Design review of a minibinder against MobA

The target was molybdopterin-guanine dinucleotide biosynthesis protein MobA from Myxococcota.

Target sequence, possibly a single domain of the protein: MLAGIFVGGKGERLGGVPKGLLRTASGETLVDRWRAIFDELGVAHVLVGEHPAYASLGIETIADHDAEGASSQLGPLGGLVALLEHANRRGALALAVACDMPFVPASLVRRLLTAPDAPIVAPRRADRWETFFARHDASAVLPVARAHVAARTRALQALFDAAGAQALPLEPGEERALDDWDRQDDVATR

Starting binder sequence: NEEIYKELKEKLEIAKEMRKILEEMAEKVKDDKELSAIVEEMLNRVEMAVMQLKMNIKEYEYENQ

Predicted structure:
């Protein structure tokens, strides 16, 4: 199992603000909170996305775009393909999580990790996949993801449908745990 | 408590206003490399402050439903 902590944001100034360094009320950064969960669960992990501010963390980082920025036109699909290729070279399943989900407990991550085999496992809320809280079988998903890259089909919802994603059932109270910190600020986009 | 929540929301509005002013300054100085670098550094700091305040507010709401 290889986890990717997605820290990149397209369209932000100076290569984006390092959202992974925001601190929870307990004083941990968002990245360090995820690292603590993955260390508890024995899961190897990397950052997906580059920023100079992360250099002092001493964590392996994979780029979510090539050096010329060509993969930035793919949005999050580019970073996901990079994670899946890295996991596939290790013969590992991949776990994709967004750094901006501060409420997710280790118990919910464990449920995702131990769910029955499928190409993709993720929660489904209001007919939408949680695309940044998902387990991938890299060898099964890569062919579909590469076809979507070639077709310029950037939406991860379409990838999850095409790859045959299976829903992770949510227990009471878990739905709120998947809330990110940013979404409720933009009430108009609900 | 309620007073802390109100203070966080007030600070967020101030930080957003600072961001807007700095964005206007960035346009005014876009042809000056040194001043642009200074304004961009200030914008990065304000962006982090805005995001941190949003997260503090969200944590309060999460805990107090």
């Amino acid at each position: 199992m290889l986890a990717g902590i997605f820290v990149g944001g397209k369209g932000e100034r100076l290569g984006g603000v390092p959202k992974g360094l925001l601190r929870t009320a307990s004083g941990e950064t968002l990245v360090d909170r995820w690292r603590a969960i993955f260390d508890e669960l024995g899961v190897a992990h990397v950052l997906v996305g580059e920023h100079p501010a992360y250099a002092s963390l001493g964590i392996e980082t994979i780029a979510d775009h090539d050096a010329e920025g060509a993969s930035s036109q793919l949005g999050p699909l580019g970073g996901l393909v990079a994670l899946l290729e890295h996991a596939n070279r290790r013969g590992a399943l991949a776990l994709a999580v967004a750094c901006d989900m501060p409420f997710v407990p280790a118990s919910l991550v464990r449920r995702l990790l131990t769910a029955p085999d499928a190409p993709i496992v993720a929660p489904r809320r209001a007919d939408r996949w949680e695309t940044f809280f998902a387990r991938h079988d890299a060898s099964a998903v890569l062919p579909v993801a590469r076809a979507h890259v070639a077709a310029r089909t950037r939406a991860l919802q379409a990838l999850f449908d095409a790859a045959g994603a299976q829903a992770l059932p949510l227990e009471p109270g878990e739905e709120r745990a998947l809330d990110d910190w940013d979404r409720q600020d933009d009430v108009a986009t609900r | 408590n309620e007073e802390i929540y109100k203070e966080l929301k007030e600070k967020l509005e101030i930080a957003k206003e600072m961001r807007k002013i700095l964005e206007e300054m960035a346009e005014k100085v876009k042809d000056d490399k040194e001043l642009s670098a200074i304004v961009e550094e200030m914008l990065n700091r304000v962006e982090m402050a805005v995001m941190q305040l949003k997260m503090n507010i969200k944590e309060y709401e999460y805990e107090n439903q």

All structures and outcomes here were predicted by a model, and experiments might show different effects on binding.

1. The first candidate carried L43M and scored about level with the starting design, which remained the template, meaning the best design so far. On the binder's second helix, L43 had rested against target R13, whereas methionine found no lasting partner. Losing that contact at no evident cost suggested that it contributed little.

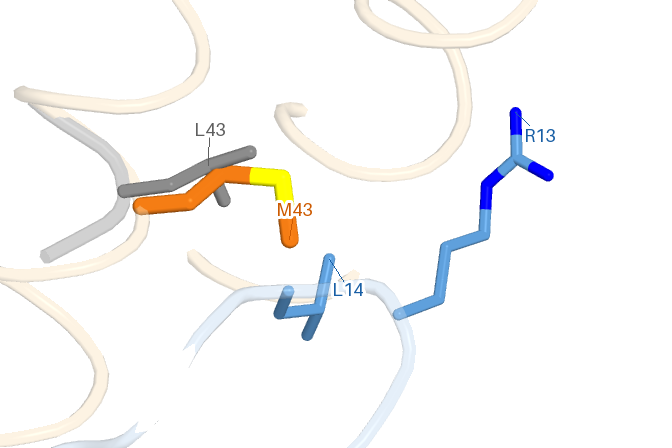
Binder L43M near target R13 and L14, with the old side chain gray, the new one orange and target residues blue, as in all the close-ups. Dashes in these pictures mark polar contacts in a single prediction; the text counts only contacts that most of the models share.

2. Q52F, also on the second helix, was predicted to bind far worse than the template. Q52 had lain against target L22 and formed a hydrogen bond to the backbone of target R23. With phenylalanine, the binder could not be placed reliably. An aromatic ring cannot supply that bond and needs more room, and either could explain the loss. Q52 stayed.

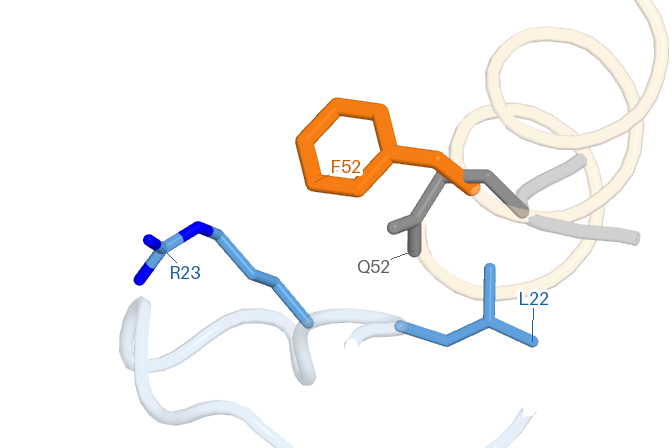
Binder Q52F with target L22 and R23.

3. N44Q, K54N and Y62Q together underperformed in silico and were dropped. Along the template's second helix, N44 had grazed target R13, and K54 had leaned on target W181. Y62 had met target F103, R176 and A177, with a backbone hydrogen bond to R176. The candidate gave no dependable model of the complex. Removing the aromatic ring or the long lysine chain may have cost useful packing, but the effects could not be separated.

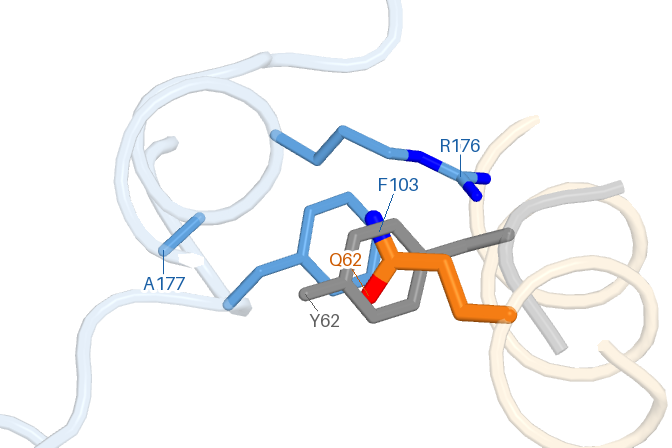
Binder Y62Q with target F103, R176 and A177.

4. L43R left predicted binding essentially unchanged, and the template was kept. Like leucine, the arginine lay against target R13, although it brought a positive charge close to another. With leucine, methionine and arginine all scoring alike, binder position 43 appeared to be a tolerant spot at the edge of the interface.

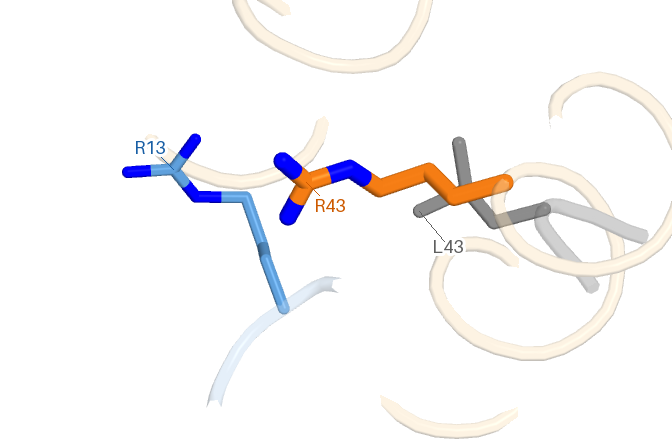
Binder L43R beside target R13.

5. With M51L, the modelled interaction got stronger, and this candidate became the template. In the middle of the second helix, M51 had contacted target V17, K19, L22 and W181, and leucine kept all but V17. Elsewhere, binder K16 gained a salt bridge to target D185, and binder N44 settled against target V17. Leucine is hydrophobic like methionine but less flexible, so it may have seated the helix more favorably on this largely nonpolar patch.

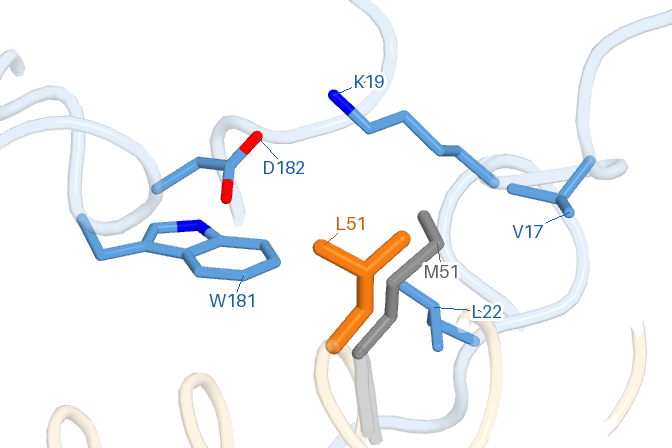
Binder M51L among target V17, K19, L22, W181 and D182.

6. M48F and Y62F, both on the second helix, together scored above the template and were carried forward. M48 had touched target V17, P18 and L22, while F48 met V17, L21 and L22. F62 stayed against target F103 and R176 and formed a backbone hydrogen bond to R176 that the template lacked. Binder N44 and E47 lost contact with target V17, and binder K54 lost a salt bridge to target D182. Better hydrophobic packing may have outweighed these losses, though neither mutation was tested alone.

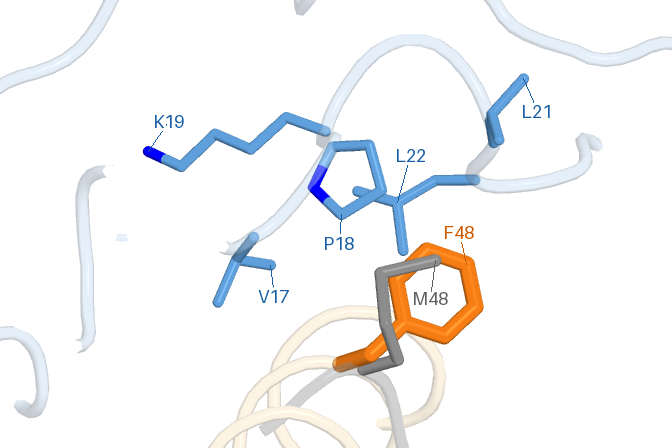
Binder M48F with target V17, P18, K19, L21 and L22.

7. The pair E47L and F48I was predicted to weaken binding greatly and was discarded. F48 had covered target V17, L21 and L22, but isoleucine only brushed V17 and L22. Binder position 47 made marginal contact with V17 before and after, and binder K54 lost contact with target D185. The shorter, beta-branched isoleucine probably could not fill the space of the ring, although E47L may have shared the blame.

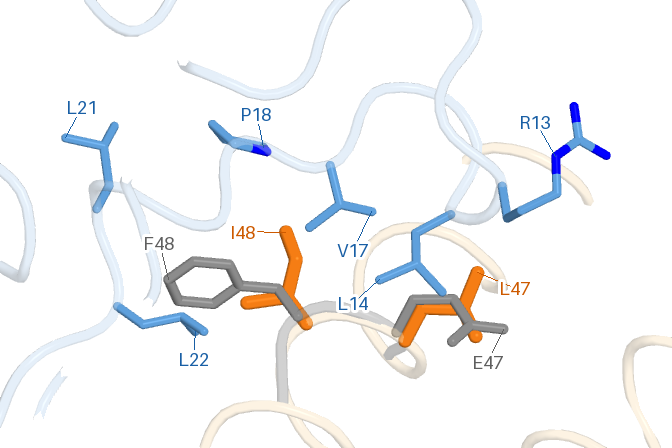
Binder F48I and E47L with target R13, L14, V17, P18, L21 and L22.

8. M55A scored far below the template and was not kept. From the second helix, M55 had reached target L22, R23, T24, L30, P102 and W181, of which alanine retained only W181. Binder L51 regained target V17, but binder K54 came away from target W181 and D185, and binder E59 from target F103. A methyl group was probably too small to fill this pocket or to hold the neighboring residues in place.

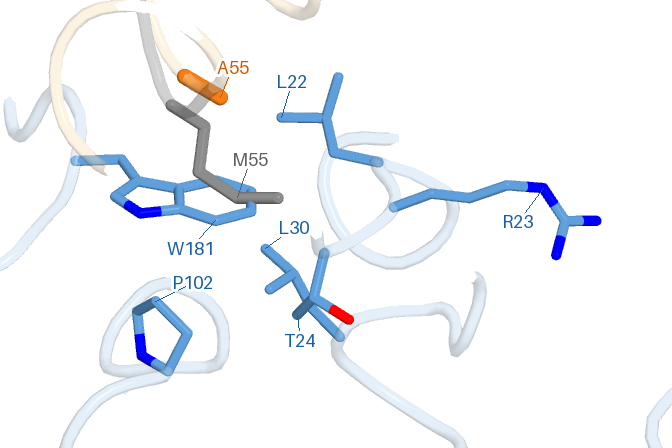
Binder M55A with target L22, R23, T24, L30, P102 and W181.

9. E23S, on the binder's first helix, made no appreciable difference to predicted binding, so the template stood. Neither glutamate nor serine engaged the target consistently, which was probably why removing the charge had so little effect.

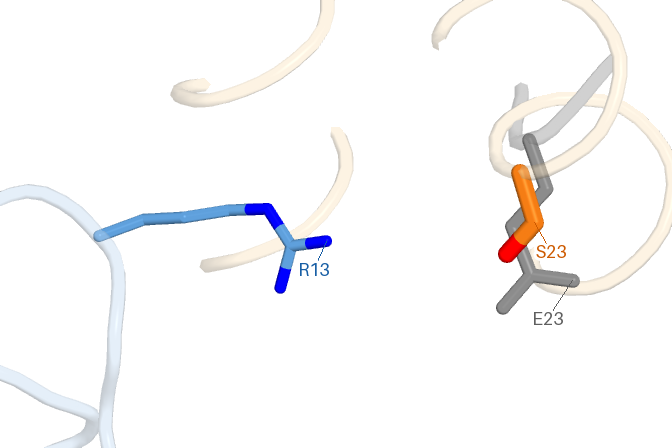
Binder E23S, shown with target R13.

10. M55L outperformed the template in silico and took its place. Of methionine's target partners, leucine kept only P102 and W181. Meanwhile binder E40 came against target L14, and binder K54 met target D182 and hydrogen bonded to its backbone. The narrower reach of residue 55 did not itself explain the gain. Leucine may have preserved the hydrophobic bulk that alanine lacked while letting the helix settle into better contacts elsewhere.

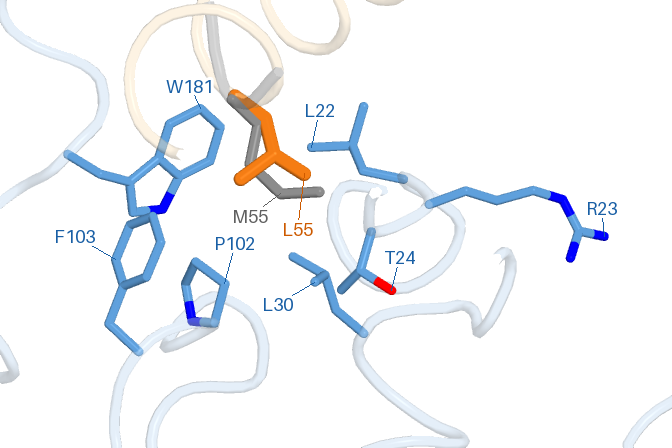
Binder M55L with target L22, R23, T24, L30, P102, F103 and W181.

11. A candidate combining K20A and E40Q scored on a par with the template and was not adopted. Position 20, on the binder's first helix, had no persistent target contact as lysine or alanine. On the second helix, E40 had rested on target L14, which glutamine only skimmed. That contact therefore seemed to matter little.

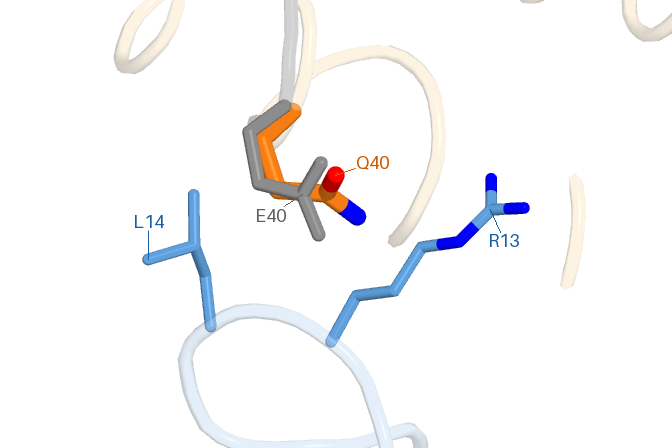
Binder E40Q with target R13 and L14.

12. E40Q alone was predicted to bind about as well as the template, which again stayed. This time glutamine held no regular contact with the target, where glutamate had touched target L14. The single mutation indicated that neither this contact nor the negative charge at binder position 40 was needed.

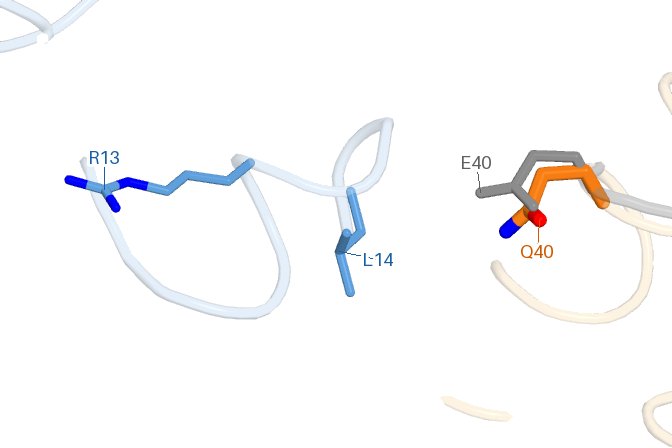
Binder E40Q near target R13 and L14.

13. With L55K and E59M, the modelled interaction got much weaker, and both were dropped. L55 had sat against target P102 and W181. E59, a helical turn further on, had contacted target T24, A25 and F103 and formed a hydrogen bond to the A25 backbone. No trustworthy binding arrangement emerged for the candidate. Lysine would put a charge into a hydrophobic pocket, and methionine cannot replace glutamate's hydrogen bonding, so either or both may have been responsible.

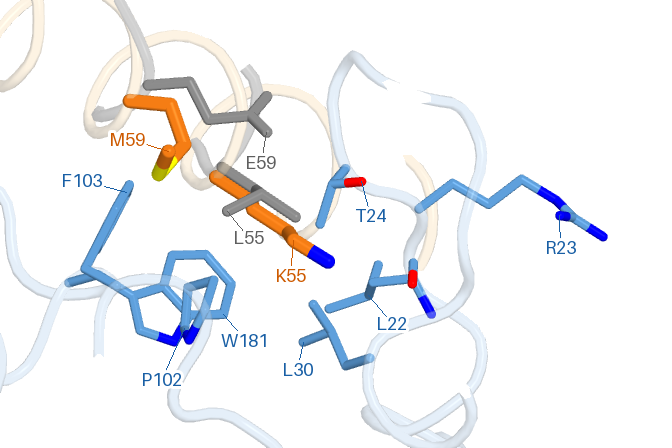
Binder L55K and E59M laid onto the template's pose, with target L22, R23, T24, L30, P102, F103 and W181.

14. K6Q, D31G and E40Q were together neutral in silico, leaving the template as it was. Binder positions 6, on the first helix, and 31, in a loop, had no sustained target contact before or after. Q40 again gave up the contact with target L14, and binder F48 lost one with target P18. These changes appeared too peripheral to affect the outcome.

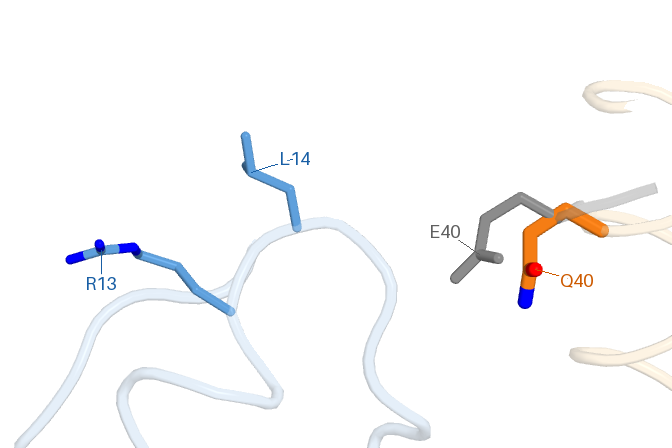
Binder E40Q, drawn with target R13 and L14.

15. K11E, N44L and Q65N were jointly predicted to strengthen binding, and all three entered the template. On the second helix, N44 had only glanced off target R13, L14 and V17, whereas leucine packed against V17. Binder position 11, on the first helix, still had no regular partner, and the terminal residue 65 still just grazed target R176. Contacts of binder E40 with target L14 and binder K54 with target D182 were lost. Nonpolar packing by L44 was a plausible source of the gain, but no candidate isolated it.

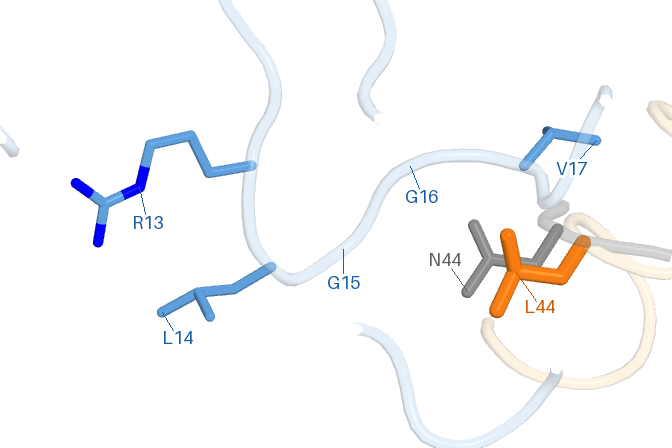
Binder N44L with target R13, L14, G15, G16 and V17.

16. N56D, F62Y and E63N, all on the second helix, scored about the same as the template and were not carried forward. Binder residue 56 remained in faint contact with target R23, and residue 63 had no stable partner in either form. Tyrosine reproduced the contacts of F62 with target F103 and R176, including the backbone hydrogen bond, while binder K54 regained target D182. Either aromatic ring seemed to suit position 62.

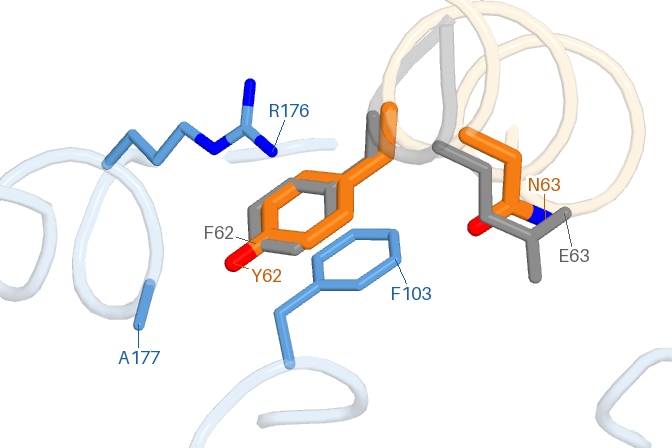
Binder F62Y and E63N with target F103, R176 and A177.

17. The combination of E47A, F48R and E61I was predicted to bind far worse, and the template was retained. F48 had spread across target V17, P18, L21 and L22. Arginine kept the packing only at V17, although it added a hydrogen bond to the L21 backbone. Binder E47 had also lain against V17, which alanine scarcely reached, and binder position 61 had no lasting contact either way. A charged chain was probably a poor substitute for the ring on this nonpolar surface, though the other mutations may have contributed.

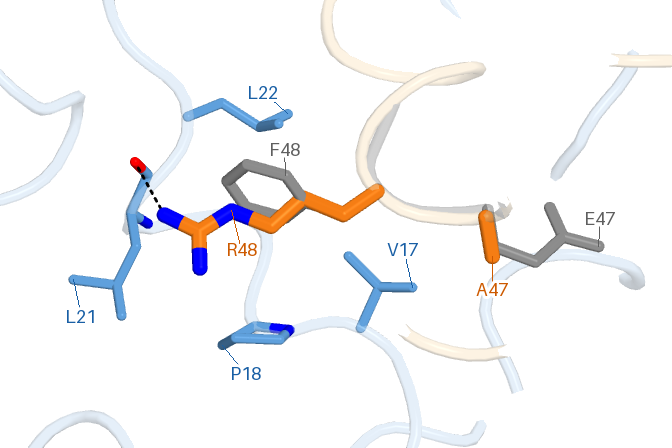
Binder F48R and E47A with target V17, P18, L21 and L22.

The best design overall was candidate 15, which differed from the start by K11E, N44L, M48F, M51L, M55L, Y62F and Q65N. It was predicted to bind far better than the starting design, and its interface was modelled with confidence.

Final binder sequence: NEEIYKELKEELEIAKEMRKILEEMAEKVKDDKELSAIVEEMLLRVEFAVLQLKLNIKEYEFENN

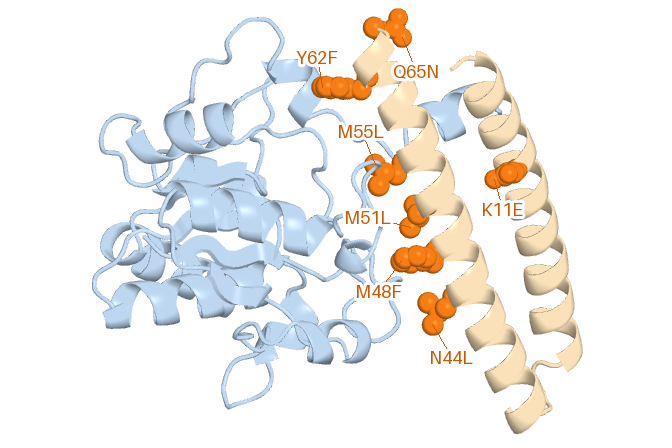
The whole final complex, with the target pale blue, the binder pale orange and the side chains that differ from the start as orange spheres.

The predictions favored a binder that presented a hydrophobic stripe along its second helix. At its center, leucine was preferred to methionine both at position 51, against target V17, K19, L22 and W181, and at position 55, against target L30, P102 and W181. Single mutations supported both preferences. The best design also placed F48 over target V17, P18, L21 and L22, L44 against V17, and an aromatic ring at position 62 against target F103 and R176, though the evidence for these came only from combined mutations. Polar binder residues lined the stripe: Q52 and E59 hydrogen bonded to the target backbone at R23 and A25, the long chains of K54 and K58 lay against target W181, and E47 rested on target V17.

The predictions argued against alanine at binder position 55 and phenylalanine in place of Q52. Less directly, they disfavored isoleucine or arginine at 48 alongside the loss of E47, lysine at 55 alongside the loss of E59, and removal of the ring at 62 alongside N44Q and K54N. Binder positions 6, 20, 23, 31, 40, 43, 56 and 63 tolerated the mutations tried without evident gain. Overall, the models favored well-fitted nonpolar side chains at 48, 51 and 55, with the hydrogen bonds from Q52 and E59 preserved.